Researcher: The surface this nanobody covers is a patch of helices and adjoining loops on a DUF1488 family protein from an unclassified Novosphingobium.

The target sequence is: MKVRILGPGEYDRHEEEVRFFATVGRTQTSVTVTAHALFIVSQAMGFSTSDPLVAYAAGGKLLELVVASLIEENVEIQPTYMVTYRDVLRFTGVEPSLPHVPKPWKPL

The starting nanobody is: QVQLQESGGGLVQPGGSLRLSCAASGTISGFRSAGWYRQAPGKERELVASIFAAGATIYAESVEGRFTISRDNVKNTLYLQMNSLKPEDTAMYYCRDNVTKSWGQGTQVTVSS

Folding the sequences together gives this model.
Amino acid sequence: MKVRILGPGEYDRHEEEVRFFATVGRTQTSVTVTAHALFIVSQAMGFSTSDPLVAYAAGGKLLELVVASLIEENVEIQPTYMVTYRDVLRFTGVEPSLPHVPKPWKPL
Amino acid sequence: QVQLQESGGGLVQPGGSLRLSCAASGTISGFRSAGWYRQAPGKERELVASIFAAGATIYAESVEGRFTISRDNVKNTLYLQMNSLKPEDTAMYYCRDNVTKSWGQGTQVTVSS
Repeated sequence: MKVRILGPGEYDRHEEEVRFFATVGRTQTSVTVTAHALFIVSQAMGFSTSDPLVAYAAGGKLLELVVASLIEENVEIQPTYMVTYRDVLRFTGVEPSLPHVPKPWKPL
Repeated sequence: QVQLQESGGGLVQPGGSLRLSCAASGTISGFRSAGWYRQAPGKERELVASIFAAGATIYAESVEGRFTISRDNVKNTLYLQMNSLKPEDTAMYYCRDNVTKSWGQGTQVTVSS
């Protein structure tokens, strides 16, 4: 299953999440990824950032694979998905470092 | 902390092949999430390939189809098979264990006619 992430994503400071769209073939779905999950994405790809939008952009290939694994859990593509740190941890085997939770992320 | 040592670099002609190895020692039970990175002079270090606990792999676009990352967790070794080498692949190559965040010392790959 091939997933393509669309666009630069939108950061929600209140929920500490990035919202974006993804496509599977001709079907589009809405995805939300937590800032905590993006921190693990950056760790698993061997870079570091305090900006969730930078992590989102630079970690896109891994994020596409994680989203694909969530989509494959159901027979039908759902209208929305959420990527949590547990989803990224399960996929990569990378646990957050201690202190493990960064300060709330801010736009740079 | 895990100690990582790369080997297998060298001088090769364009179109040639090399196999890089990264041996891990210390307190490790194999590579779960790991990758190969490279740095050419005057450039930032870039990801070449990653392998994750789930077995999925990611490659930089410039090397996809030519390079293959693999691991042997009995030997605690990470590999990078490099085929169809180009002068643009010339760089210092580093392995990283993304779980322990340890880096190797690097091995030089030079592709020149």

How do they meet?

Modeller: Every structure and outcome here comes from computation, not measurement. The binder's CDR2 loop lies against target Ala44, Lys61, Leu62, Leu65, Phe91 and Thr92, while CDR3 and framework Tyr37 cover the target from Gln43 to Gly46. Numbering runs sequentially along each chain, without an antibody scheme.

Researcher: Is this binder improved by Ile58→Trp in CDR2?

Modeller: It appears not; predicted binding worsens greatly. Ile58 rests against target Lys61 and Leu65, whereas the tryptophan variant cannot be placed reliably. The indole is probably too bulky for that spot on the helix, and Ile58 stays.

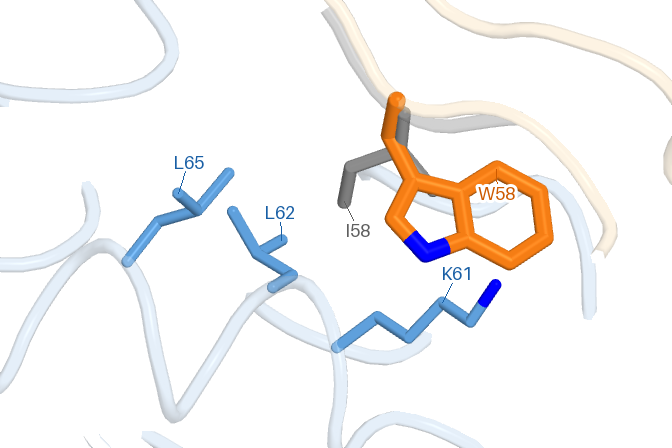
Ile58→Trp laid onto the earlier design's pose, with the old side chain gray, the new one orange, and target Lys61, Leu62 and Leu65 blue. Only one of the repeated predictions is pictured each time, with dashes for its possible hydrogen bonds; a bond that most other predictions lack is treated as absent in the text.

Researcher: Is a variant with Phe52→Thr, Ala53→Ser and Ile58→Lys in CDR2, plus Arg96→Lys in CDR3, better, worse or the same as the best design so far?

Modeller: Far worse, by prediction. Originally, Phe52 meets target Ala44, Leu62, Phe91 and Thr92, and Ala53 shares a backbone hydrogen bond with target Thr92. No dependable complex emerges after the changes. Removing hydrophobic side chains at 52 and 58 may be costly, but no single change can be blamed.

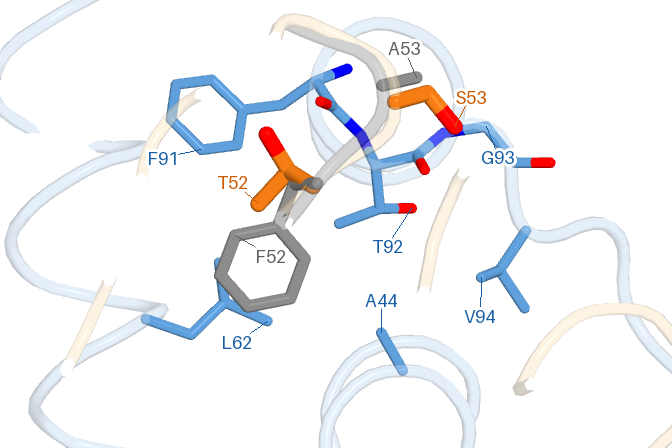
Phe52→Thr and Ala53→Ser laid onto the earlier pose, near target Ala44, Leu62, Phe91 and Thr92.

Researcher: Any binding benefit from Arg96→Trp alone?

Modeller: None; it is a predicted liability. Tryptophan lies against target Gly46 just as arginine does, and binder Asn98 even gains contact with target Val94. The contacts don't explain the decline.

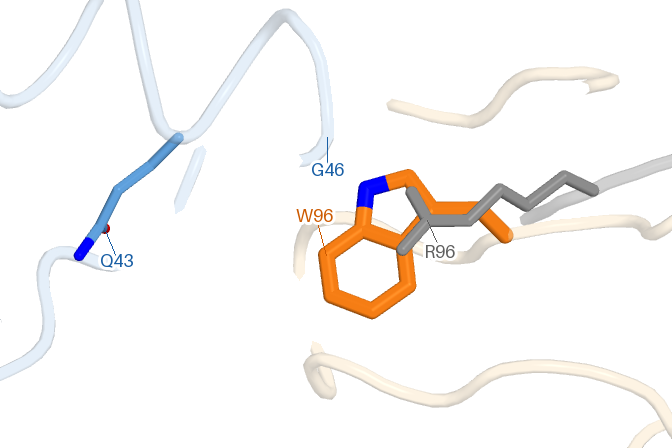
Arg96→Trp beside target Gln43 and Gly46.

Researcher: Is the binder improved by Arg96→Tyr?

Modeller: It appears not; modelled binding worsens. The contact with target Gly46 survives, and binder Tyr37 gains a hydrogen bond to that residue's backbone. Since both aromatics do worse, arginine's charge or flexibility may matter here. Arg96 stays.

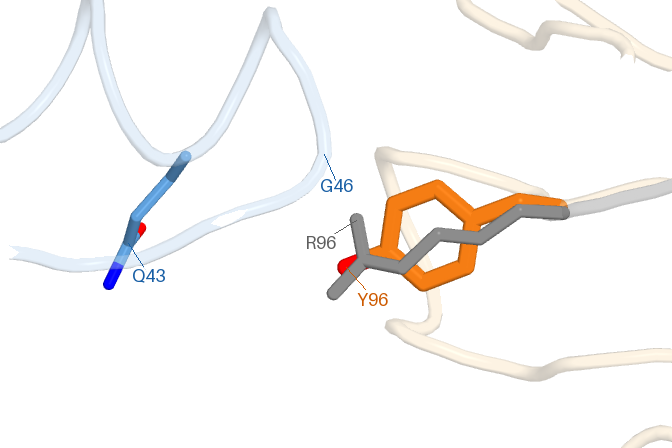
Arg96→Tyr beside target Gln43 and Gly46.

Researcher: Is Asn98→Tyr, also in CDR3, better, worse or the same for binding?

Modeller: Much worse, as computed. Asn98 sits against target Ala44 and hydrogen-bonds to its backbone. With tyrosine there is no convincing bound arrangement, which suggests too little room for a ring so near the target's main chain.

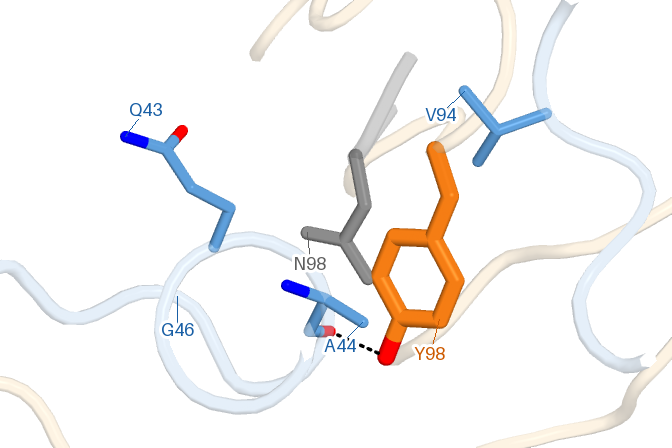
Asn98→Tyr with target Gln43, Ala44, Gly46 and Val94.

Researcher: Any benefit from combining Ser33→Gly in CDR1 with Phe52→Tyr, Ile58→Pro and Arg96→Ile?

Modeller: None; the set is a large predicted liability. Ser33 only grazes target Ala44, Thr92 and Val94, but the other replaced residues make firm contacts, and the variant's placement is uncertain. Proline could distort the backbone, or tyrosine could bury an unpaired hydroxyl, though these effects cannot be separated.

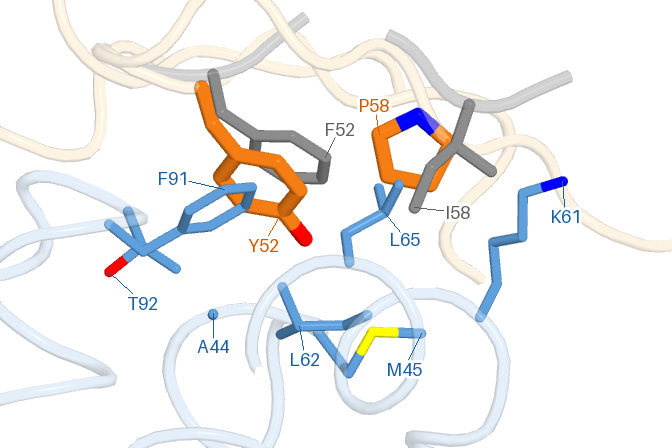
Phe52→Tyr and Ile58→Pro with target Ala44, Lys61, Leu62, Leu65 and Phe91.

Researcher: Does Asn98→His improve the binder?

Modeller: It appears not; predicted binding falls sharply. Where asparagine bonds to the backbone of target Ala44, histidine leaves no trustworthy complex. Histidine can form hydrogen bonds too, so its rigid ring is the likelier problem.

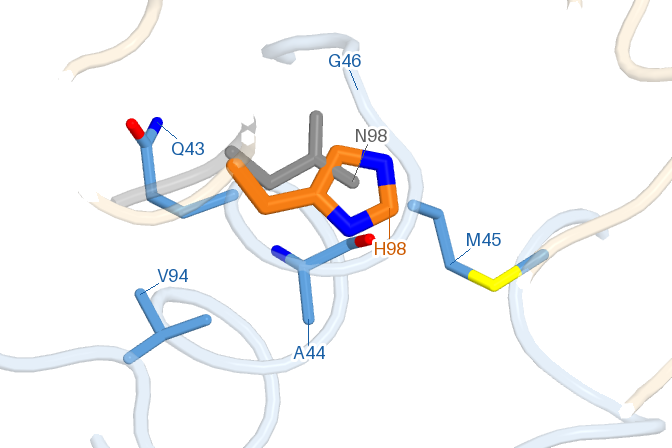
Asn98→His with target Gln43 through Gly46 and Val94.

Researcher: Is Asn98→Asp better, worse or the same as the best design so far?

Modeller: Worse, by prediction. Aspartate is about asparagine's size and still touches target Ala44, but the hydrogen bond disappears. It cannot donate to a backbone carbonyl, and its negative charge may be unwelcome beside one. The starting design remains the best so far.

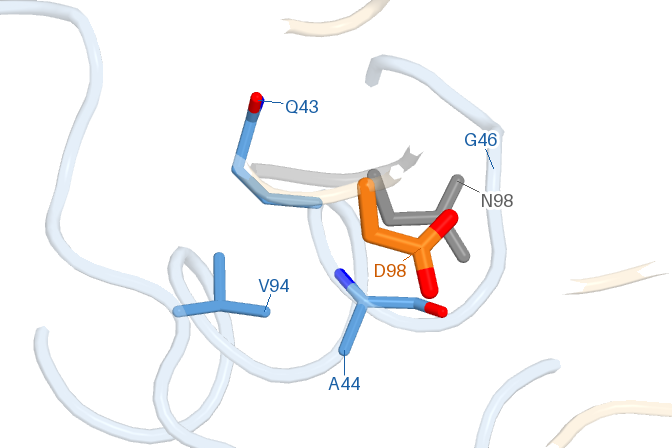
Asn98→Asp with target Gln43, Ala44, Gly46 and Val94.

Researcher: Any binding benefit from Phe52→Trp?

Modeller: Yes, a predicted benefit. Tryptophan keeps the contacts with target Ala44, Leu62, Phe91 and Thr92 and also reaches Met45 and Leu65. The larger ring seems to fill this mostly hydrophobic patch between helices more fully.

Elsewhere, binder Arg32 and Arg96 gain hydrogen bonds to the backbones of target Arg90 and Ala44, respectively. Binder Ala53 now touches target Phe91, while binder Ala54 loses its contact and backbone bond there, and binder Tyr37 leaves target Gly46. Trp52 is carried forward.

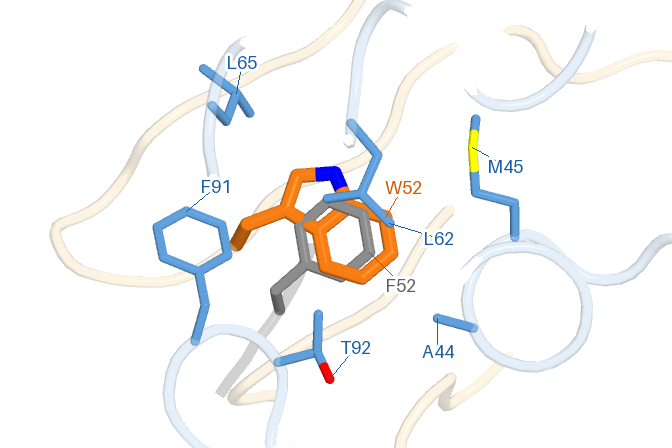
Phe52→Trp among target Ala44, Met45, Leu62, Leu65, Phe91 and Thr92.

Researcher: Is that binder improved by Asn98→Trp?

Modeller: It appears not; computed binding is far poorer. Asn98 still lies against target Ala44 in the Trp52 design, and replacing it with tryptophan leaves the binding position unresolved. As with tyrosine and histidine, crowding is the likely cause.

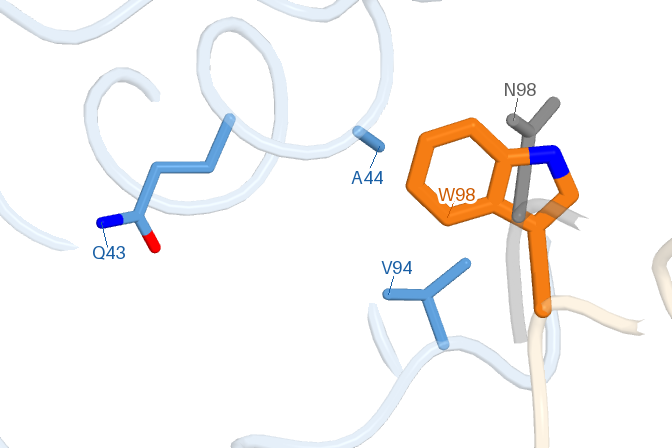
Asn98→Trp with target Gln43, Ala44 and Val94.

Researcher: Is Ala56→Ile in CDR2 better, worse or the same?

Modeller: Far worse, as modelled. Alanine's methyl already meets target Leu65, and the isoleucine variant finds no reliable fit. A leucine neighbour is chemically suitable, but there may be no space for a larger, branched side chain.

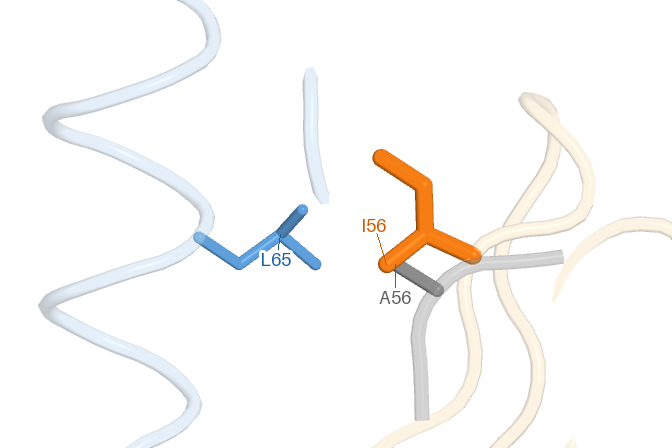
Ala56→Ile beside target Leu65.

Researcher: Any benefit from Arg32→Tyr in CDR1 with Arg96→Asp, Asn98→Gln and Lys101→Arg in CDR3?

Modeller: None; together they are a severe predicted liability. In the best design so far, the target's backbone takes hydrogen bonds at Arg90 from binder Arg32, at Gln43 and Ala44 from binder Arg96, and at Glu95 from binder Lys101. The variant has no credible placement. Reversing the charge at 96 or lengthening residue 98 could contribute, but neither is isolated.

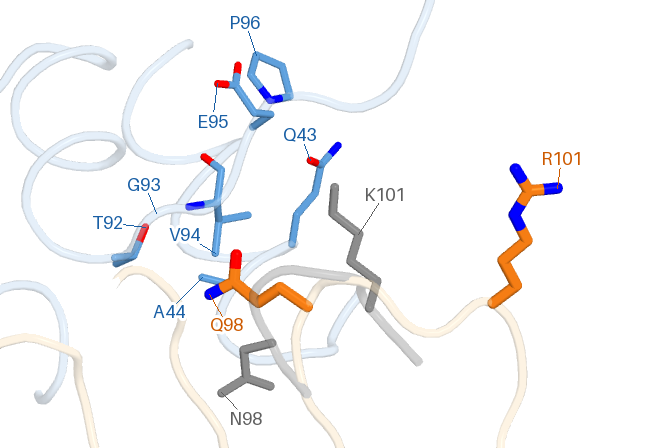
Lys101→Arg and Asn98→Gln laid onto the earlier pose, near target Gln43, Ala44 and Thr92 through Pro96.

Researcher: Is the binder improved by Arg32→Lys, Tyr59→Ile, Arg96→Phe and Val99→Arg, spread across all three CDRs?

Modeller: It appears not; expected binding drops steeply. Beforehand, both replaced arginines bond to target backbone, Tyr59 bonds through its own backbone to target Lys61, and Val99 touches target Gly93. Afterwards the complex is too uncertain to read. Phe96 recalls the unfavorable aromatics at that position, although any of the changes might contribute. None is kept.

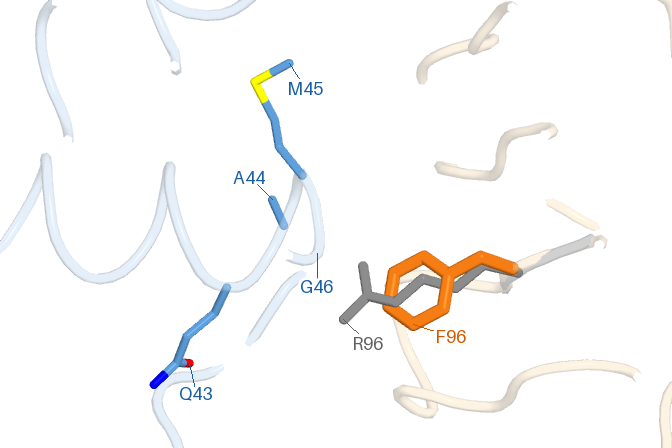
Arg96→Phe laid onto the earlier pose, near target Gln43 through Gly46.

Researcher: Take Ala53→Gln and Ala54→Met in CDR2 with Asn98→Ala and Val99→Ile in CDR3. Better, worse or the same?

Modeller: Better, by prediction. Gln53 keeps alanine's contact with target Phe91, adds Thr92 and hydrogen-bonds to the backbone of Arg90. Met54 lies against target Phe91, where Ala54 has no steady partner. Ile99 extends valine's contact with target Gly93 to Val94, while Ala98 merely brushes target Ala44 and Val94, so asparagine is not essential in this combination.

Binder Lys101 also reaches target Ser97, but Arg32 loses its bond to target Arg90 and Trp52 its contact with target Leu65. Fuller coverage of the helix end and following loop may explain the gain, though the credit belongs to the group. All four changes are carried forward.

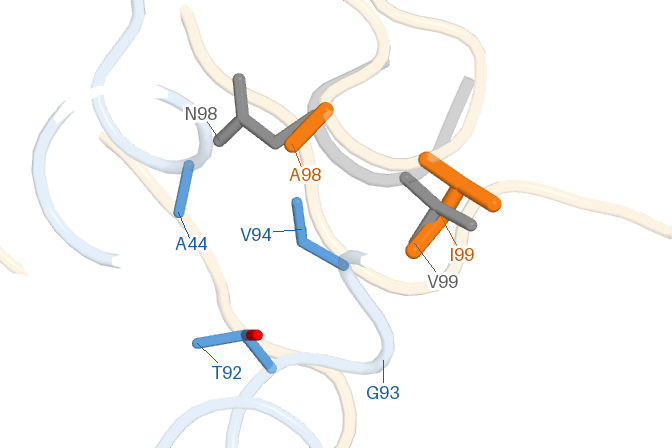
Val99→Ile and Asn98→Ala with target Ala44, Thr92, Gly93 and Val94.

Researcher: Any binding benefit from Ala56→Gly?

Modeller: Yes, a predicted benefit. Without the methyl, contact with target Leu65 becomes faint, and binder Met54 gains a backbone-to-backbone hydrogen bond with target Phe91. Binder Gln53 loses contact with that phenylalanine, as does Lys101 with target Ser97. Glycine's small size or backbone freedom may let CDR2 settle more comfortably. This becomes the best design so far.

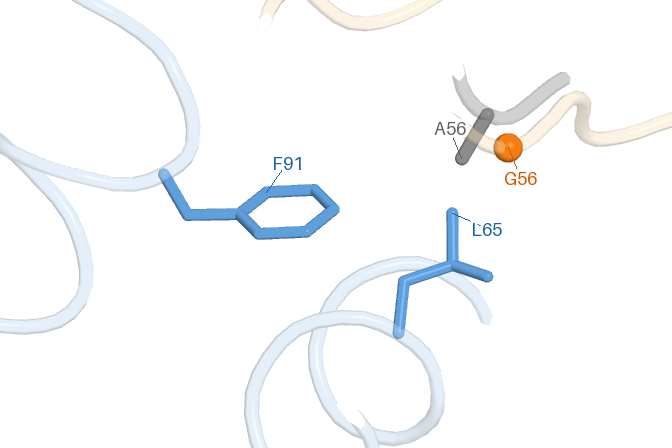
Ala56→Gly with target Leu65 and Phe91.

Researcher: Is it improved by Gly56→Asn and Thr57→Tyr in CDR2 with Ile99→Gly and Lys101→Val in CDR3?

Modeller: It appears not; predicted binding worsens greatly. Asn56 meets target Leu65 more firmly, Tyr57 loses threonine's light touch there, and Met54 loses its backbone bond to target Phe91. Gly99 trades contact with target Gly93 for a backbone bond to Glu95. Val101 lacks lysine's bond to target Glu95 and only skims Gln43. Bulk at 56 and trimmed CDR3 side chains may both hurt, and the set is dropped.

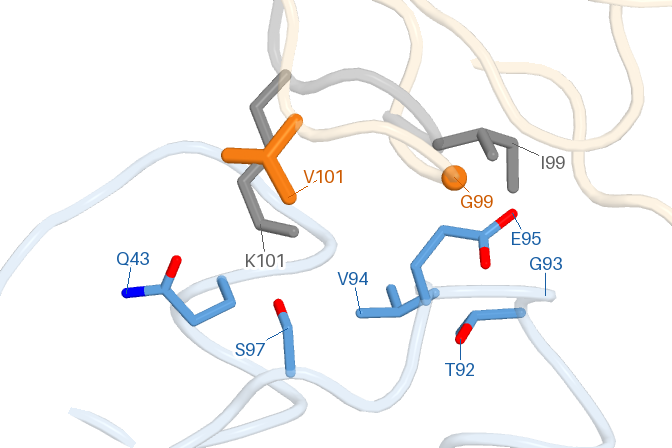
Ile99→Gly and Lys101→Val with target Gln43, Gly93, Val94, Glu95 and Ser97.

Researcher: Which design is best overall?

Modeller: The one carrying Phe52→Trp, Ala53→Gln, Ala54→Met, Ala56→Gly, Asn98→Ala and Val99→Ile. It is predicted to bind far better than the start, with a confidently modelled interface.

Its sequence is: QVQLQESGGGLVQPGGSLRLSCAASGTISGFRSAGWYRQAPGKERELVASIWQMGGTIYAESVEGRFTISRDNVKNTLYLQMNSLKPEDTAMYYCRDAITKSWGQGTQVTVSS

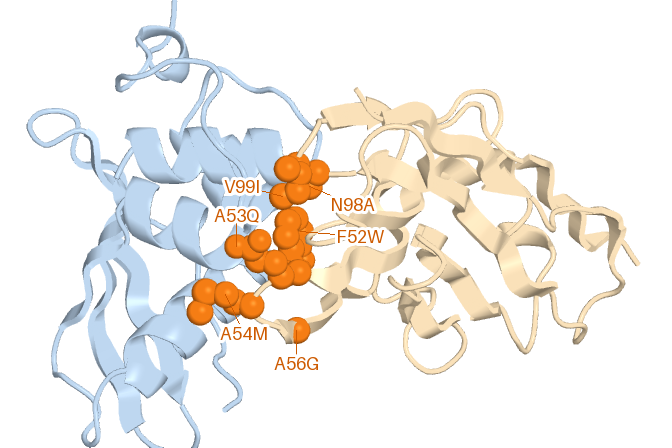
The whole final complex, with the target pale blue, the binder pale orange and side chains that differ from the start as orange spheres.

Researcher: What does this target want from a binder?

Modeller: The predictions favor a hydrophobic centre, with binder Trp52 against target Ala44, Met45, Leu62, Phe91 and Thr92, and the aliphatic Ile58 along target Lys61, Leu62 and Leu65. Around it, they favor hydrogen bonds to the target's backbone: from binder Ser33 to Thr92, Tyr37 to Met45, Gln53 to Arg90, Arg96 to Gln43 and Ala44, and Lys101 to Glu95. Hydrophobic Met54 and Ile99 cover target Phe91 and Gly93, though they are supported only as a set with Gln53 and Ala98.

They also favor keeping binder position 56 tiny and 98 small and neutral. The changes to avoid, on these predictions, are rings or aspartate at 98, aromatics in place of Arg96, tryptophan at 58 and added bulk at 56.